Student: The target is a ubiquinone-binding protein from an unclassified gammaproteobacterium, and the binder is a small helical protein.
Target sequence: MHEVHRSALIPYTPQQMFDMVRDVERYPEFLSWVIDATTFEESETHQYASLALSVAGVRREIRTRNELIPGELLRLHLDQGPFQRFGGEWRFTDLGMGSRVELSLAFEFDNPVLVAAFGRGFVSVANRMVDDFCQRADVLYGG
Starting binder, our first template: MSVDELLERAMEALVKALSGDTSGRYFSIVTMLKEFIEETGENSAEEIEEVIRFLRRYSKKGDRPFSDFIEAFEEALRRQ

The two are predicted to dock like this:
């Protein structure tokens, strides 16, 4: 079982950060390990996201079913992927003139021998996600 | 002071410093962090580290007094 718990303070609103994280189809623009991304069956409270990943030279696909509370929460549930278990959430807290962004992930790979390089690489990129999203936010919202 | 209140006040001070209003800004942050460390000890080390990371990300560094403040708080955290 792997766990990722990362957070950051950022001078943008919770809604701005939520909108960026929810915009999964933009992930290939700034996450080098995401080759392609699509969303479907999307509403204000629900989203499916399908990601084509390339990590440590290994390609895998993940699909998540996401629960949304705009500006507050994006909760991830595994629908399909190389995981025996996968789940987590992005949480956004209003700090007045900015926000706190938190990512919590918990996952277990379904075949640890065959996915060893992918697994270590995925843990590495997952631990950098909050920082990568903060850098993207500076590009989108920075003045 | 609560953790949430610390984070809100730190965010306000840092955003104002980023917009060019630096009068008293760094002093306010330093004073607030010092008081928080003294009141809570190691129970809030993670939250203080969040503030320090914010300072590093959004500061224009090379400013000696600001760098000295970051180093002092990192040293205080190490002694917890």
């Amino acid at each position: 079982m792997h766990e990722v718990h990362r957070s950051a303070l950022i001078p943008y609103t919770p809604q701005q950060m939520f909108d960026m994280v929810r915009d999964v189809e933009r992930y290939p623009e700034f996450l080098s390990w995401v080759i392609d991304a699509t969303t479907f069956e999307e509403s204000e409270t629900h989203q499916y996201a399908s990601l084509a990943l390339s990590v440590a030279g290994v390609r895998r696909e993940i699909r998540t079913r996401n629960e949304l509370i705009p500006g507050e929460l994006l909760r991830l549930h595994l629908d399909q992927g190389p995981f025996q278990r996968f789940g987590g959430e992005w949480r956004f807290t209003d700090l007045g003139m900015g926000s706190r962004v938190e990512l919590s992930l918990a996952f277990e790979f379904d075949n640890p021998v065959l996915v060893a390089a992918f697994g270590r690489g995925f843990v590495s990129v997952a631990n950098r996600m909050v920082d990568d999203f903060c850098q993207r936010a500076d590009v989108l919202y920075g003045g | 002071m609560s953790v949430d209140e610390l984070l809100e006040r730190a965010m306000e001070a840092l955003v104002k410093a980023l917009s060019g209003d630096t009068s008293g800004r760094y002093f306010s942050i330093v004073t607030m962090l010092k008081e928080f460390i003294e009141e809570t000890g190691e129970n809030s080390a993670e939250e203080i580290e969040e503030v320090i990371r914010f300072l590093r990300r959004y500061s224009k560094k090379g400013d000696r007094p600001f760098s000295d403040f970051i180093e002092a708080f990192e040293e205080a955290l190490r002694r917890q």
The structures here are computed, and the binding effects, however plausible, are only predictions too. The first candidate is F54->Y + Y58->F, both on binder helix 3. In the template, F54 packs against target L9, I10 and P11, while Y58 packs on P11 and D138 and hydrogen-bonds to D138. What happens?

Tutor: Computed binding goes down sharply, so the template stays. The model finds no placement it trusts, which leaves no new contacts to read. One likely factor is that phenylalanine at 58 lacks the hydroxyl needed to keep the D138 hydrogen bond, though the two replacements can't be separated.

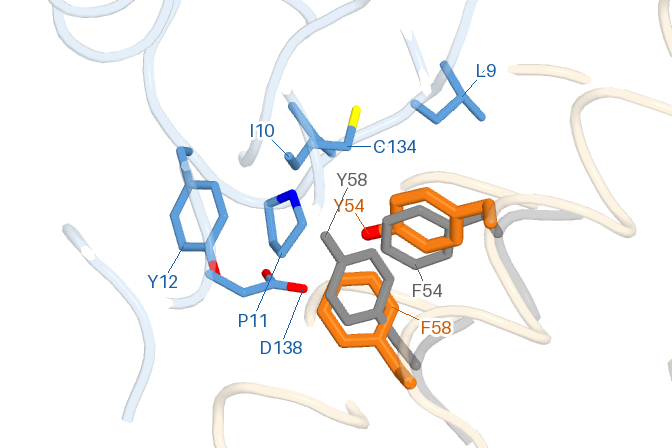
F54->Y and Y58->F beside target L9, I10, P11 and D138, with old side chains gray, new ones orange and the target blue. In every panel, a dashed line is a polar contact in that particular model; the discussion ignores those that don't recur across predictions.

Student: Next, on helix 1: L6->R + L7->M + E8->M + M11->V. L6 has no steady contact, L7 packs on L9 and L95, E8 lies against L95, and M11 reaches L9, I10, L95, M97 and G98.

Tutor: This is predicted to impair binding, and the template is kept. Again the model settles on no reliable placement. Valine is shorter than methionine, so M11->V may give up some of that broad greasy contact, but four replacements arrive together.

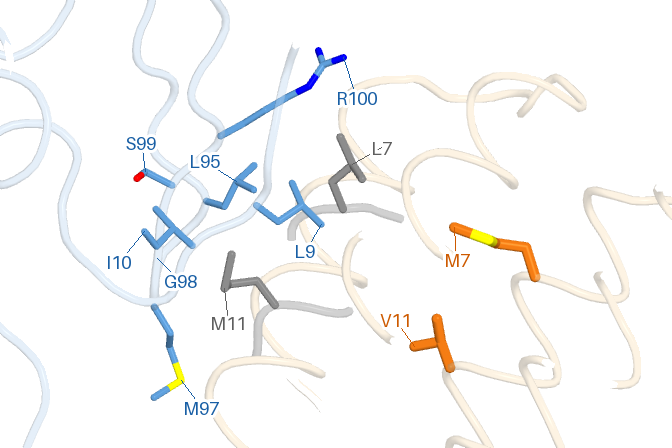
M11->V and L7->M laid onto the template's pose, near target L9, I10, L95 and M97.

Student: What about M11->V + V51->A? M11 has the same contacts as before, and V51, on helix 3, only grazes L9.

Tutor: The modelled interface deteriorates, and the template remains. The placement is uncertain here as well. Both new side chains are smaller, which probably means less hydrophobic cover, yet neither is tested alone.

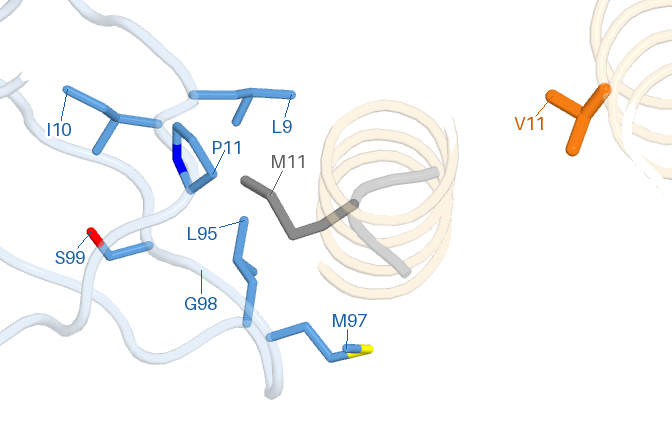
M11->V laid onto the template's pose, near target L9, I10, L95, M97 and G98.

Student: Now E12->N + M32->I. E12 is on helix 1 and packs on M97; M32 is on helix 2 and has no steady target contact.

Tutor: The pair is predicted to improve binding and becomes the template. The binder shifts: I32 now packs on P11, L95, M97 and G98, and F27, S28 and T31 all meet M97. In exchange, L7 and E8 leave L95, M11 leaves L9, and N12 holds nothing steadily. A greasy isoleucine plausibly suits that hydrophobic patch, though E12->N may contribute.

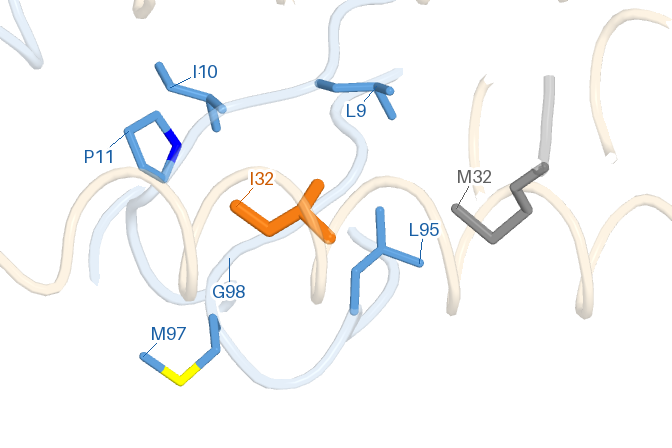
M32->I with the old binder laid onto the new pose, near target P11, L95, M97 and G98.

Student: On helix 2 of this new template, T31 packs on M97 and F36 packs on L9 and R100. The candidate is T31->I + F36->Y.

Tutor: It is predicted to be tolerated, with computed binding about level, so the template isn't replaced. I31 still meets M97 and Y36 still meets L9 and R100, although F27 loses M97. Tyrosine keeps the aromatic ring, which may be why position 36 accepts it.

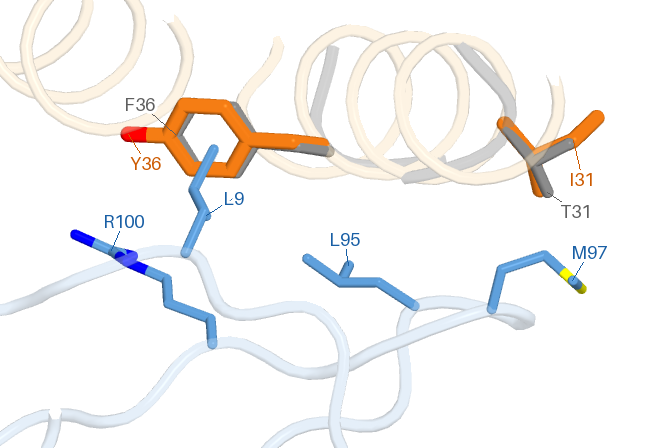
T31->I and F36->Y, near target L9, M97 and R100.

Student: The next one is spread out: M1->S + T31->S + E39->R + S67->E. M1, in a loop, and S67, on helix 4, touch nothing steadily. On helix 2, T31 packs on M97 and E39 skims L95.

Tutor: Computed binding goes up, and this candidate is the new template. S31 keeps M97, and R39 lies lightly along T93, D94 and L95. Elsewhere, R57 gains a hydrogen bond to the backbone of C134, while I32 loses L95. Swapping a negative for a positive charge near D94 probably helps, but the other replacements may share the credit.

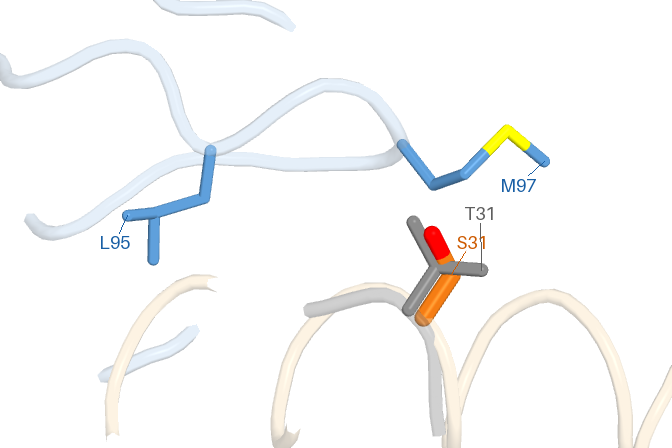
T31->S, near target L95 and M97.

Student: And R9->E + E47->M? R9 is on helix 1 and E47 on helix 3, neither in steady contact with the target.

Tutor: The modelled interface improves, and the template is updated. Neither new residue touches the target. R39 now hydrogen-bonds to the backbone of D94, whereas R57 gives up its C134 hydrogen bond and its packing on Q135. These contacts don't explain how the two replacements help.

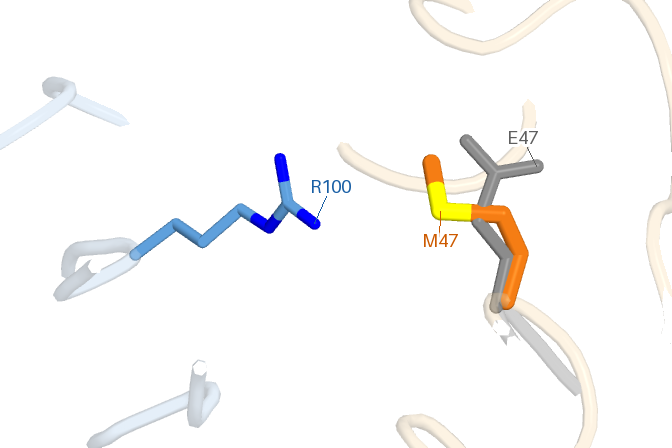
E47->M, with target R100 the nearest residue drawn.

Student: Here is a heavier change: I32->V + F36->E on helix 2, with F54->R + R57->D on helix 3. I32 packs on P11, M97 and G98; F36 on L9 and R100; F54 on L9 and I10. R57 forms salt bridges with D131 and D138 and packs on C134.

Tutor: The set is predicted to be severely damaging, and the template stands. No dependable placement emerges. R57->D likely hurts by setting a negative charge before two target aspartates, but its share can't be isolated.

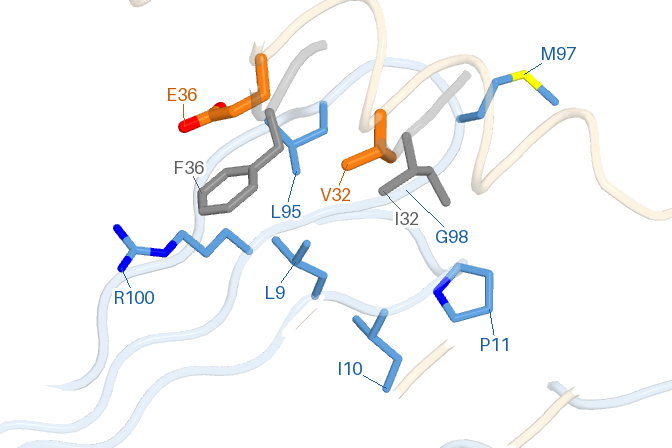
I32->V and F36->E laid onto the template's pose, near target L9, P11, M97 and R100.

Student: S28->E + E35->P + E50->D + V51->L, then. On helix 2, S28 packs on M97 and E35 on L95. On helix 3, E50 hydrogen-bonds to S7, packs on S7, A8 and L9, and bridges to R100; V51 has no steady contact.

Tutor: Computed binding falls heavily, so nothing carries forward. The model can't place this binder reliably. Proline is a poor fit inside a helix, so E35->P is a reasonable suspect among the four.

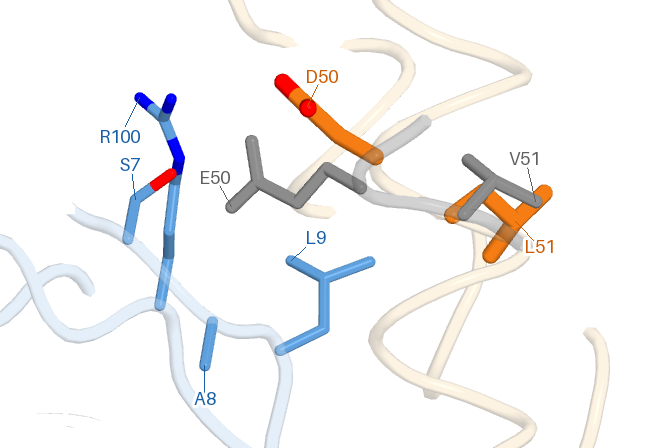
E50->D and V51->L laid onto the template's pose, near target S7, A8, L9 and R100.

Student: Let's take F36->W + R39->H + E50->I + R57->K. F36 touches L9 and R100, R39 hydrogen-bonds to the backbone of D94, E50 holds S7 and R100, and R57 bridges to D131 and D138.

Tutor: This is predicted to impair binding badly; the template is unchanged. With no trusted placement, new contacts are unknown. Uncharged isoleucine cannot form E50's salt bridge with R100, a probable part of the loss.

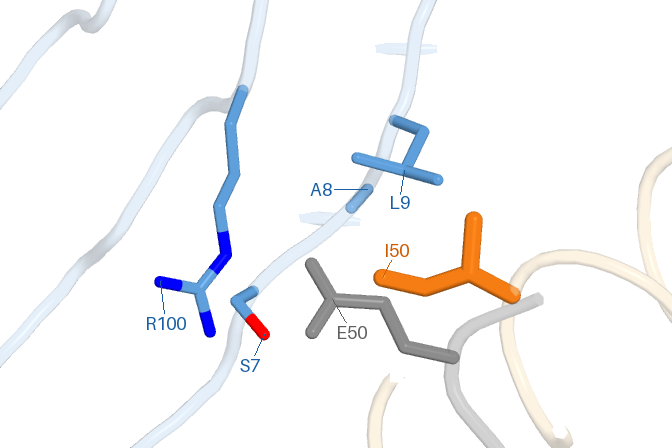
E50->I laid onto the template's pose, near target S7, A8, L9 and R100.

Student: How does I32->G + E35->L + R39->H + F54->Q fare? I32 packs on P11, M97 and G98, E35 on L95, and F54 on L9 and I10, while R39 has its D94 backbone bond.

Tutor: The modelled interface deteriorates greatly, and the template holds. Its placement is unreliable. Glycine has no side chain to fill I32's greasy role, which may matter, though three other replacements accompany it.

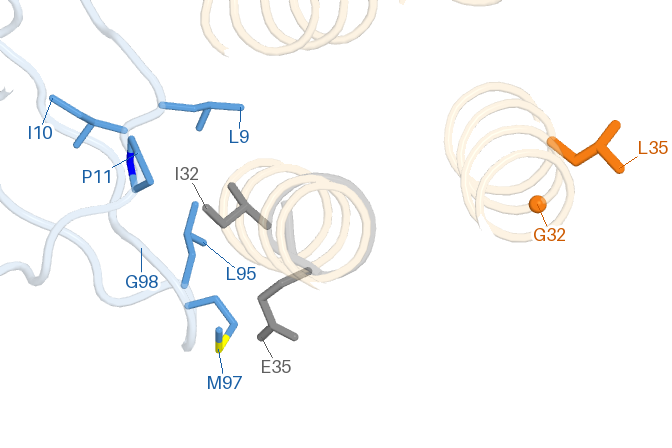
I32->G and E35->L laid onto the template's pose, near target P11, L95, M97 and G98.

Student: Two small ones on helix 2: S28->A + V30->A. S28 packs on M97; V30 has no steady target contact.

Tutor: Computed binding goes down, and the template stays. A28 still packs on M97 and A30 touches nothing, so the contacts don't account for the drop.

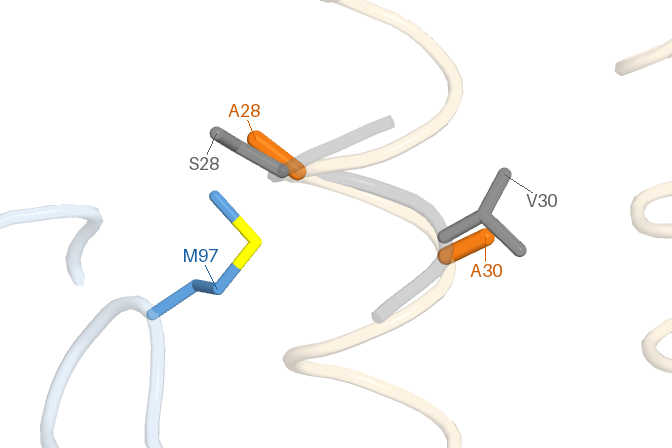
S28->A and V30->A, with target M97.

Student: What of F36->L + F54->M? The first packs on L9 and R100, the second on L9 and I10.

Tutor: The pair is predicted to be strongly damaging and is not adopted. This time the placement is readable: L36 meets L9 and L95 but not R100, and M54 keeps only L9. I32 also loses M97, and E50 no longer packs on S7. Losing two aromatic rings is the likely reason, without showing which matters more.

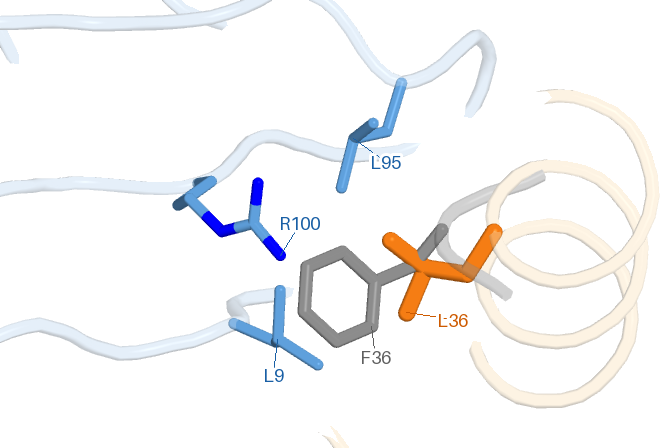
F36->L, near target L9, L95 and R100.

Student: Four on helix 3: M47->Y + E50->W + R53->N + F54->T. M47 touches nothing steadily, E50 holds S7 and R100, R53 hydrogen-bonds to the backbone of S7, and F54 packs on L9 and I10.

Tutor: Computed binding drops steeply; we keep the template. The model offers no firm placement. Tryptophan lacks the negative charge that E50 presents to R100, a plausible cause within a crowded set.

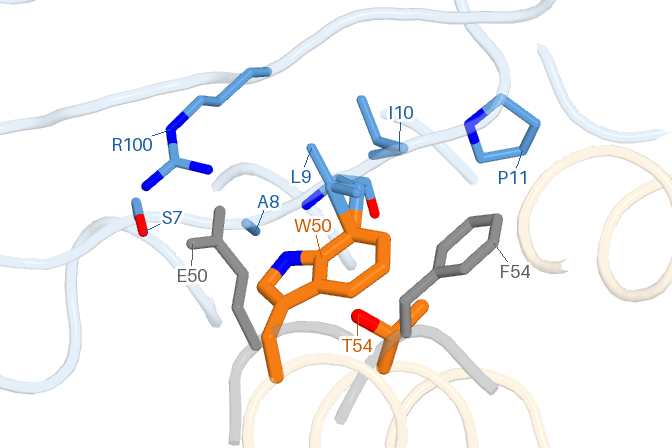
E50->W and F54->T, near target S7, L9, I10 and R100.

Student: Then F27->Y + V51->S + F54->K + Y58->Q. F27 packs on M97, V51 on nothing steadily, and F54 on L9 and I10. Y58 packs on I10, P11 and D138 and hydrogen-bonds to D138.

Tutor: The combination is predicted to be very damaging, and the template survives. Its placement can't be trusted. A charged lysine probably sits poorly against L9 and I10, though the blame may be shared.

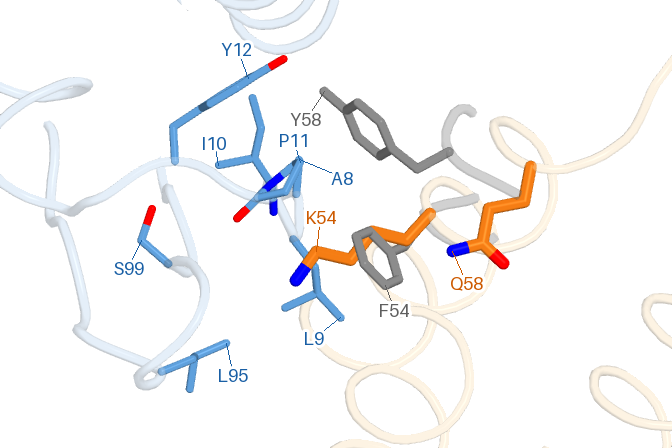
Y58->Q and F54->K laid onto the template's pose, near target L9, I10 and P11.

Student: S28->A returns, now with N43->S. S28 packs on M97, and N43 is in a loop without steady contact.

Tutor: This is predicted to impair binding, so the template is retained. A28 keeps M97 and S43 touches nothing; the contacts give no explanation.

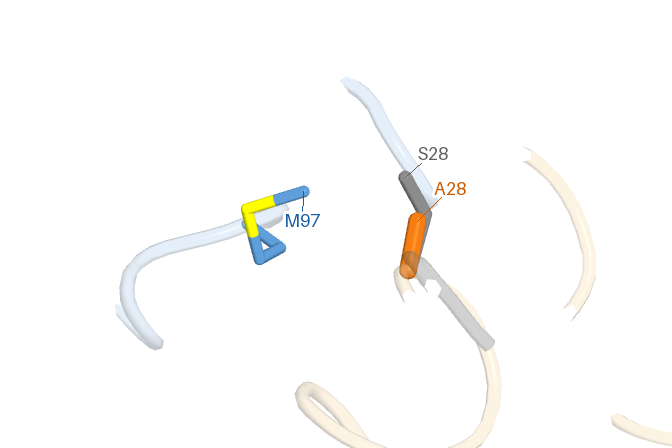
S28->A, with target M97.

Student: Next is V3->L + F27->Y + R39->K + V51->I. V3 and V51 have no steady contact, F27 packs on M97, and R39 hydrogen-bonds to the backbone of D94.

Tutor: Predicted to be tolerated: computed binding hardly moves, and the template stays in place. Y27 keeps M97, K39 trades the D94 bond for packing on L95, I51 brushes L9, and L3 touches nothing. Lysine preserves the positive charge at 39, perhaps enough to soften the change.

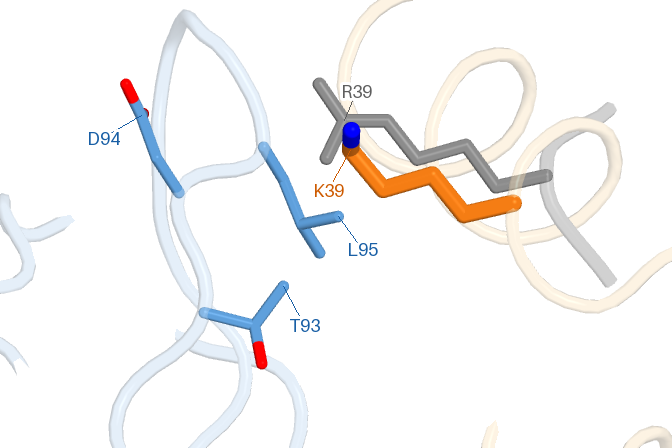
R39->K, near target T93, D94 and L95.

Student: And V30->A + G41->E, where V30 is on helix 2, G41 is in a loop, and neither has steady target contact?

Tutor: The modelled interface deteriorates, and the template is kept. Both new residues also stay clear of the target, so the contacts are silent on the cause.

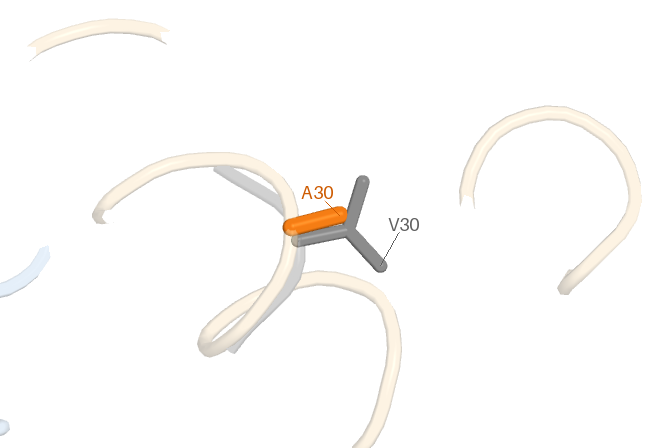
V30->A, with no target residue close enough to be drawn.

Student: Which design ends up best?

Tutor: The template that R9->E + E47->M produced, also carrying E12->N + M32->I and M1->S + T31->S + E39->R + S67->E. Its computed binding is far better than the starting design's.
Best design: SSVDELLEEAMNALVKALSGDTSGRYFSIVSILKEFIERTGENSAEMIEEVIRFLRRYSKKGDRPFEDFIEAFEEALRRQ

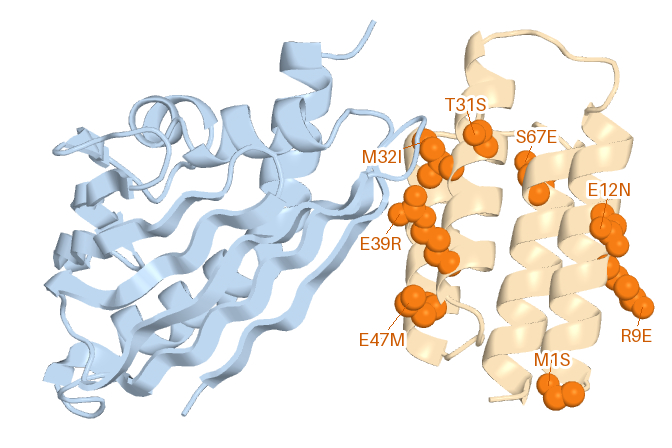
The whole complex, with the target pale blue, the binder pale orange, and side chains that differ from the start as orange spheres.

Student: So what does this target want from a binder?

Tutor: The predictions favor two helices, 2 and 3, working together. Against the greasy surface of L9, I10, P11, M97 and G98, they favor phenylalanine at 54 and isoleucine at 32. Every replacement tried at 54 sits in a heavily losing candidate, though always with company. Position 36 favors an aromatic: tyrosine is tolerated, but tryptophan appears in a losing set, so a ring alone may not suffice.

Around that patch, charge should match. E50 faces R100, and R57 faces D131 and D138; even the like-charged E50->D and R57->K appear in losing sets, so keeping the originals is the cautious choice. Y58 serves D138, and R53 the backbone of S7. At 39, arginine is favored and lysine tolerated, while histidine appears only in losing sets.

Avoid charged or polar residues at 54, acid at 57, and proline within helix 2. Be wary of alanine at 28 and 30 as well: each appears in two losing candidates, never alone, and the contacts don't say why.